A surface made of exposed loops beside a helix poses a mixed chemical problem: the loops' polar groups need partners to replace the water they lose, while the helix's nonpolar side chains offer something to bury. Such was the site on this target, an isochorismatase-like domain-containing protein from Gammaproteobacteria.

Target sequence: MDVLLVVDMQQGPISNSDKYDAAGVVERINLLSQQVRNNGGKVIFIQHDGTAEEQLSAHSDGWQILKALRQSDQDSTVRKTTNDAFHNTQLSLMLSRIGASRLIFCGWATDFCVDTSIRAAISRDYQVCVAADCHTVSDREHLSAEQIITHHNWVWSQMLSSSGPPQVIPQAEIY

Starting minibinder, 63 residues: MIWDLELLRDMTPEERRRHKAPPLTVLRSILETGLLPGRSDPASRTTEEEIAEAREGVAILNA

Co-folded model of the target and the binder:
Amino acid sequence: MDVLLVVDMQQGPISNSDKYDAAGVVERINLLSQQVRNNGGKVIFIQHDGTAEEQLSAHSDGWQILKALRQSDQDSTVRKTTNDAFHNTQLSLMLSRIGASRLIFCGWATDFCVDTSIRAAISRDYQVCVAADCHTVSDREHLSAEQIITHHNWVWSQMLSSSGPPQVIPQAEIY
Amino acid sequence: MIWDLELLRDMTPEERRRHKAPPLTVLRSILETGLLPGRSDPASRTTEEEIAEAREGVAILNA
């Protein structure tokens, strides 16, 4: 079974408008999530419990899953407090119960929670797919957001894993 | 909710062996501090409902 992990796409961080192509990323995540459901897969939203400074305090407006993302009653949510979606979360147990075989990653931030969670999945012997145009980040002091996204897509496509290199492909090509 | 209580309640013996420690760590932190592990910001305090769920979750895991 395919499982889409939508990482940290929440009101506070994403509504700030400093994330590279955030509107396009949201639109493509909505397409991808519907494709996953239509193909008998599952959608899991990873929701980060952060700080008030991050606009991610639990139950605050900023903490809510982004309103523009389309959720289904069949979708699940997993809360986390670190960059790793597996660490001290119910994710591993949920994936085992639903018979997950391939994990598809999207969300924010390319170089933090998305990257950390991809690497954690590789170490857990999951087959990994990354939606190459469905993750985003802000500019860093030394790299543009576009450079960060391009570089991480390349790195992931080169990684050694027991299930072969991660597939890093645009949303429209996954199905 | 932080951990799905039905997910915990329905664990097989094998699932308990593999997966019991993380929910115990998280739920006990909530009961002891009112916060998820590693959080210290007062704005990150868990709700009364989440504390009640944590108490039930620990009872399930220790049964």

All structures and effects on binding were computed with a model rather than measured.

Initially, binder residues L7, M11, E15 and H19 gathered around the target's helical L93. Binder L36, R39 and S44 met the target loops carrying D49, G50 and T81, while binder E50 paired with target H59 and R79. Every substitution below was made in the binder.

The first candidate, L36Q, lowered predicted affinity. The loop leucine had rested against target D49 and T81. The variant could not be placed reliably, leaving the glutamine's contacts unknown, and the starting sequence remained the working design.

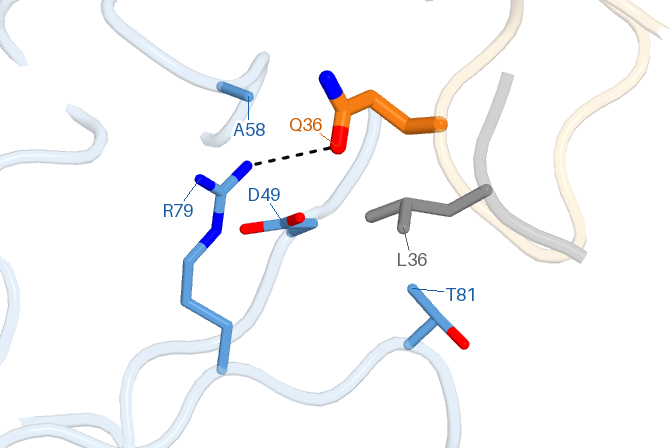
L36Q, with the old side chain gray, the new one orange, and target D49, A58, R79 and T81 blue. Here and below, any dashes link polar atoms that lie close in one sampled model; the discussion ignores those that don't recur across predictions.

With I2A, the modelled interaction also got weaker. This loop isoleucine had lain against target R79. Alanine may have been too short to cover the arginine's hydrocarbon stem, although no dependable structure emerged to show this.

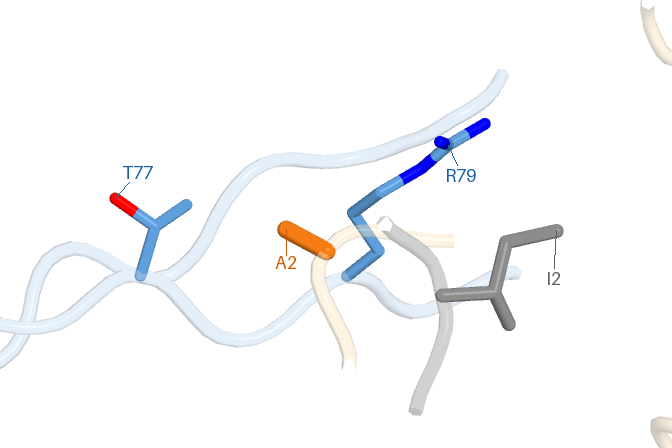
I2A laid onto the earlier design's pose, near target T77 and R79.

L35F raised predicted affinity and entered the working design. Neither leucine nor phenylalanine at this loop position touched the target consistently, so direct contacts did not explain the gain.

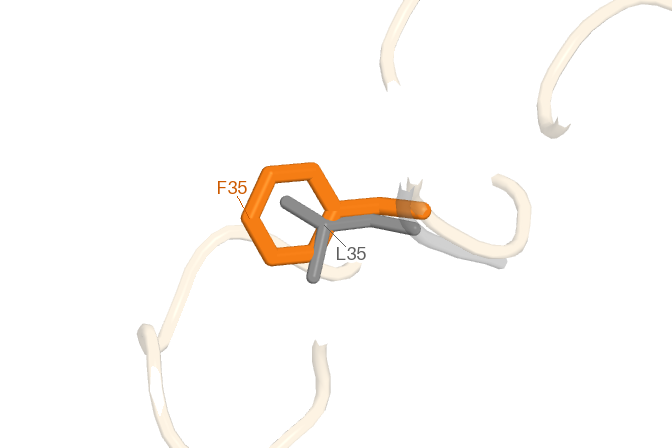
L35F, with no target residue close enough to draw.

The V26Q candidate was expected to be a far weaker binder. Valine in helix 2 had sat against target N88, and the variant's binding geometry was uncertain. A longer, polar side chain may have disrupted a close fit.

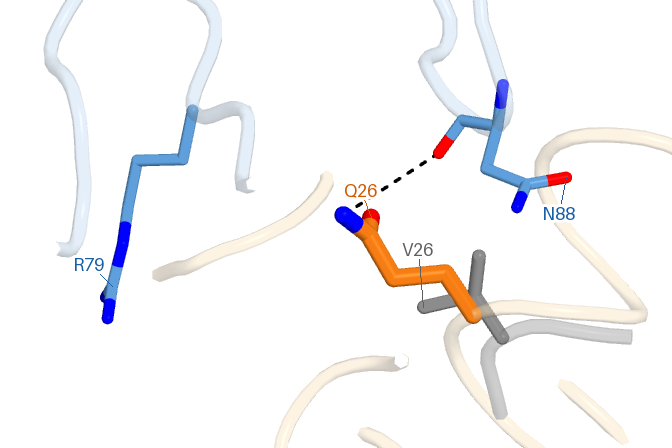
V26Q near target R79 and N88.

Predicted affinity fell with M11V+V26I. Loop residue 11 still met target L93, and residue 26 still met target N88. Elsewhere, binder H19 gained a hydrogen bond to target S92, while binder W3 lost touch with target T89. Altered side-chain sizes may have shifted the fit, but neither substitution could be blamed alone.

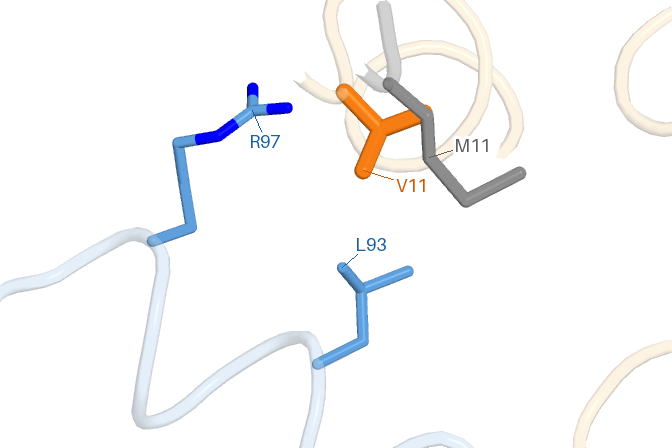
M11V beside target L93 and R97.

L36Q, now made alongside F35, strengthened the modelled interaction and was kept. Glutamine preserved the contact with target T81 and added a hydrogen bond to target D49, which leucine's side chain cannot make. That bond plausibly helped, but the same substitution had been unfavorable beside L35, so its value apparently depended on its neighbor.

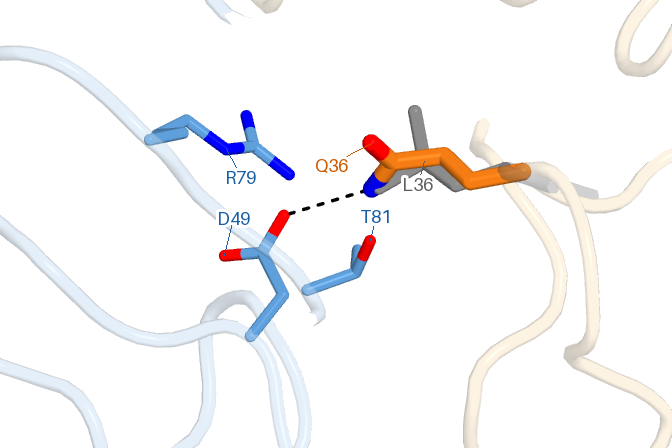
L36Q among target D49, R79 and T81.

T46Q left predicted affinity about the same and was not retained. The loop threonine had no consistent partner, and glutamine only grazed target R79, while binder R39 stopped resting against target G50.

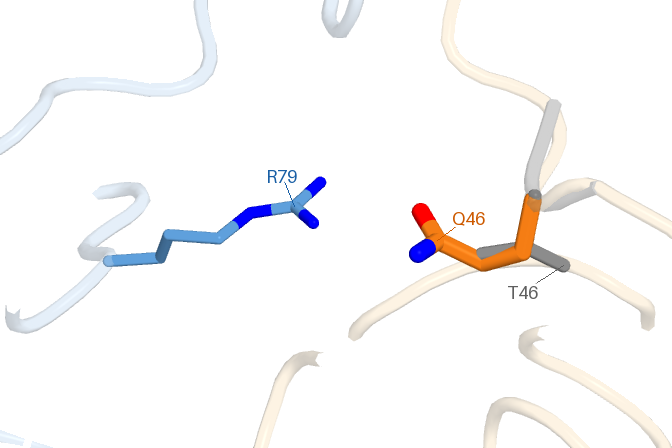
T46Q beside target R79.

For Q36M+T47D, predicted affinity was lower. Methionine still covered target T81 but gave up the hydrogen bond to target D49. Aspartate at loop position 47 turned a faint contact with target H59 into a hydrogen bond, and binder R39 traded a backbone partner, target G50, for T81. The new bonds apparently did not repay the losses.

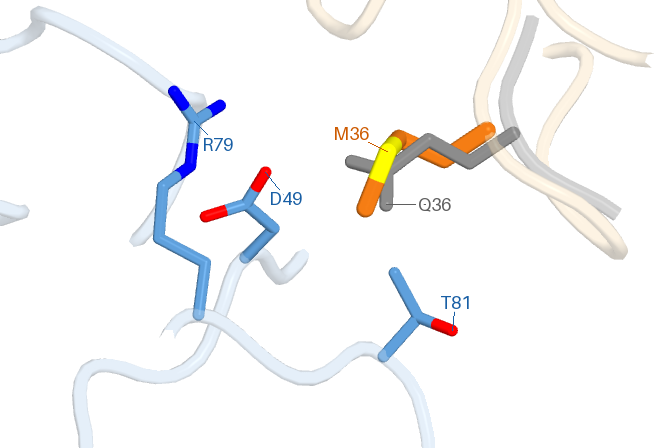
Q36M near target D49, R79 and T81.

R39Q+E50L made the modelled interaction far weaker. Glutamine in the loop kept a hydrogen bond to the target's D49 backbone and touched T81, but lost G50. Leucine in helix 3 forfeited glutamate's hydrogen bond to target H59 and salt bridge with target R79. Binder I2 and W3 gained contacts, while L7 and H19 lost some. Removing the charge pair was a plausible cause, though it was not tested alone.

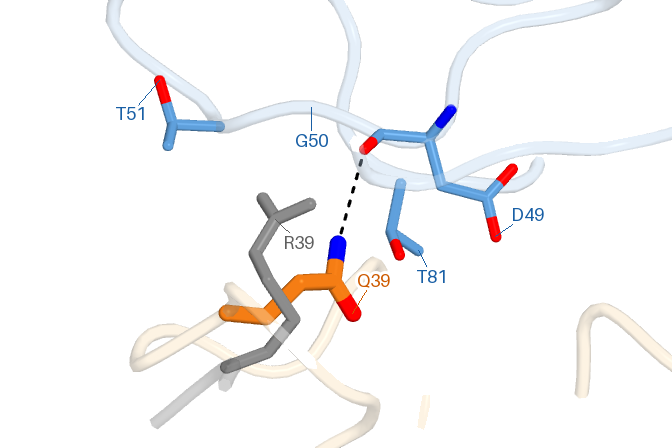
R39Q with target D49, G50, T51 and T81.

Predicted affinity fell sharply with A21P. The alanine had made no lasting target contact, and the variant yielded no trustworthy arrangement. Proline lacks a backbone amide hydrogen and restricts the chain, so it may have distorted helix 2.

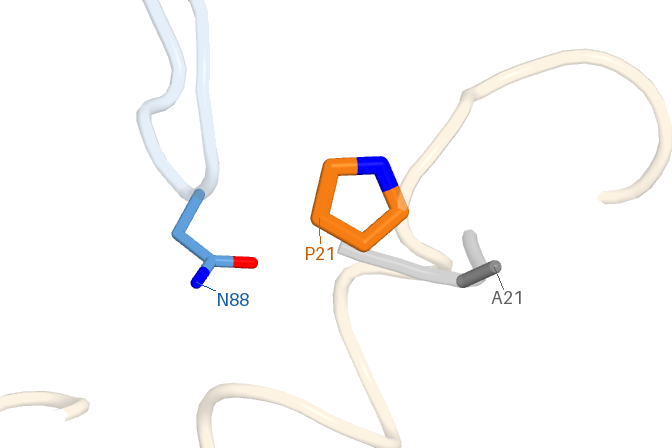
A21P near target N88.

D10G+P22S was expected to bind about as well as the working design, which stayed unchanged. Residue 10 in helix 1 brushed target R97 before and after. In helix 2, serine kept proline's slight contact with target N88 and just reached T89. Neither original side chain seemed to have contributed much.

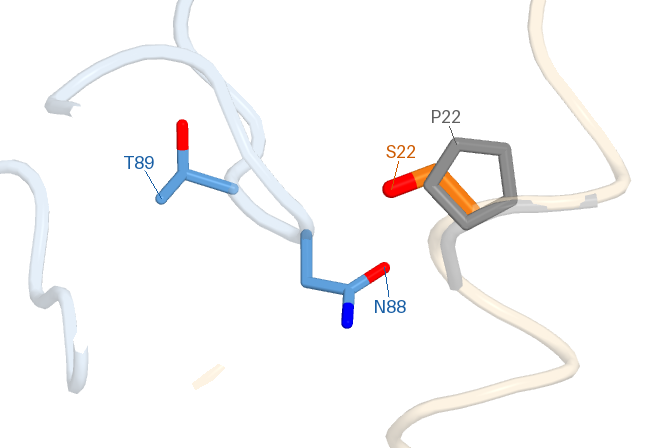
P22S beside target N88 and T89.

With P22Y, predicted affinity again held level, and proline stayed. Tyrosine lay against target H87 and N88, where proline had only skimmed N88. Covering more surface brought no evident benefit here.

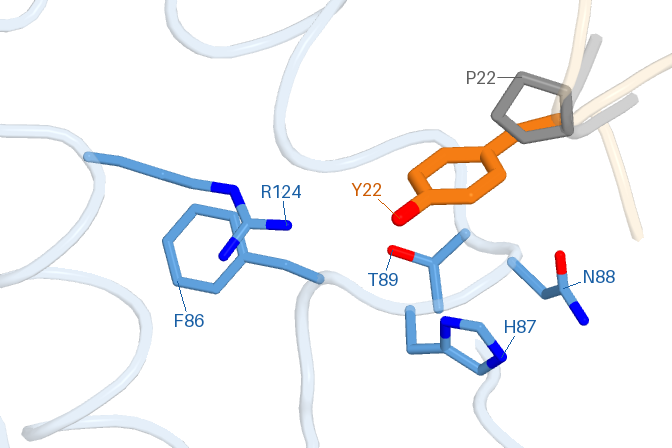
P22Y among target F86, H87, N88, T89 and R124.

I2F weakened the modelled interaction. Phenylalanine leaned on target R79 as isoleucine had, while binder R39 lost its packing against target G50. Together with I2A, this suggested that a medium-sized, branched side chain fitted better than either a methyl group or a ring.

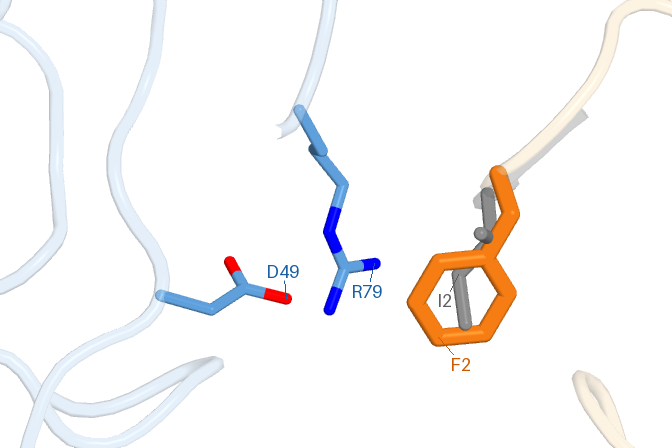
I2F near target D49 and R79.

The Q36A+R39S candidate had lower predicted affinity. Both shortened side chains scarcely reached target T81, and their hydrogen bonds to target D49 and G50 vanished. Binder P37, D41 and S44 picked up contacts with target T81, T51 and A58, respectively, but these apparently could not replace the reach of the longer polar residues.

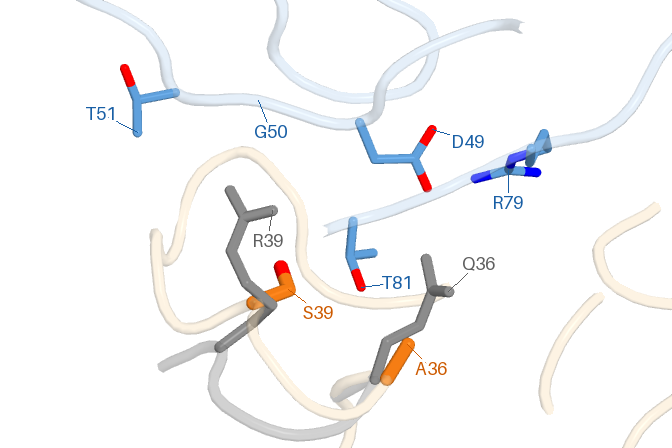
Q36A+R39S with target D49, G50, T51, R79 and T81.

Predicted affinity rose greatly with P23A+S40T, which became the working design. Neither position 23 in helix 2 nor loop position 40 held a target contact before or after. Elsewhere, binder W3 settled against target N88 and hydrogen-bonded to its backbone, and the backbone of binder D10 bonded to target R97. Binder L7 left target L93, and binder R39 left target G50. A change in backbone preferences may have reseated the binder, but the substitutions' shares could not be separated.

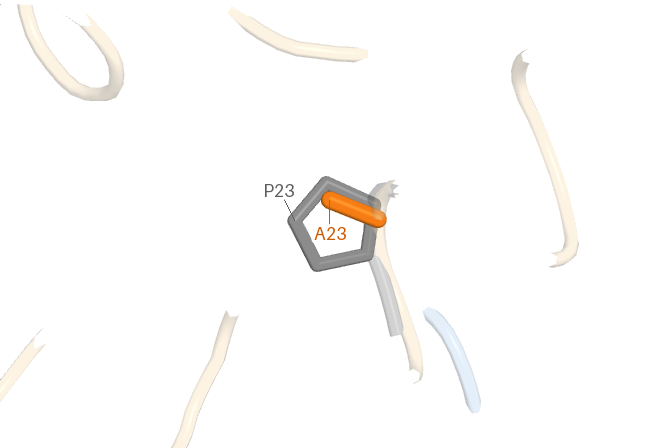
P23A, with no target residue near enough to show.

A43G was expected to give a much weaker binder. The loop alanine had lightly touched target A52, S57 and A58, whereas glycine brushed only S57. Binder Q36 lost its hold on target D49 and T81, and binder L7 its packing against target R97, although binder D4, R39 and D41 gained contacts. Glycine's flexibility may have unsettled the loop that presented Q36.

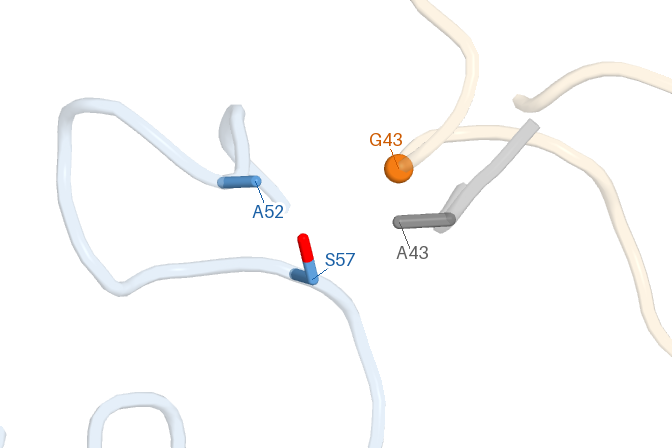
A43G near target A52 and S57.

The best design overall carried P23A+L35F+L36Q+S40T. Its predicted affinity was far higher than that of the start, and its interface was modelled with confidence.

Final sequence: MIWDLELLRDMTPEERRRHKAPALTVLRSILETGFQPGRTDPASRTTEEEIAEAREGVAILNA

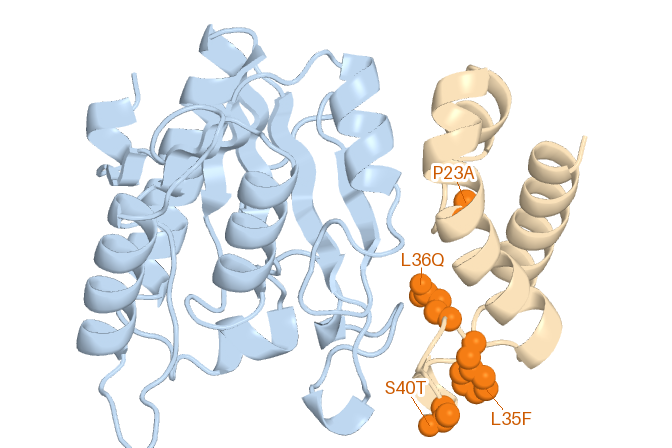
The final complex, with the target pale blue, the binder pale orange and the changed side chains as orange spheres.

Along the target helix, the predictions favored side chains with nonpolar surface, supported by polar bonds: binder M11, E15 and H19 against target L93, binder L7 against target M94 and R97, and a salt bridge from binder E15 to target R97. Nearby, the aromatic binder W3 covered target N88 through Q90. Several of these residues were never varied, so their roles rested on modelled contacts alone. Among the side chains tried, isoleucine at position 2 best suited target R79, and compact valine at 26 best suited target N88.

At the polar end, the predictions favored long hydrogen-bonding side chains: binder Q36, with F35 beside it, for target D49, and binder R39 for the backbone of target D49 and T81. The acidic binder E50 complemented target H59 and R79. Alanine at 23 and threonine at 40 were favored as a pair despite lacking direct contacts. The predictions argued against stripping these polar partners from the interface, resizing residues 2 or 26, and placing proline at 21 or glycine at 43, where the binder's own shape probably mattered more than contact with the target.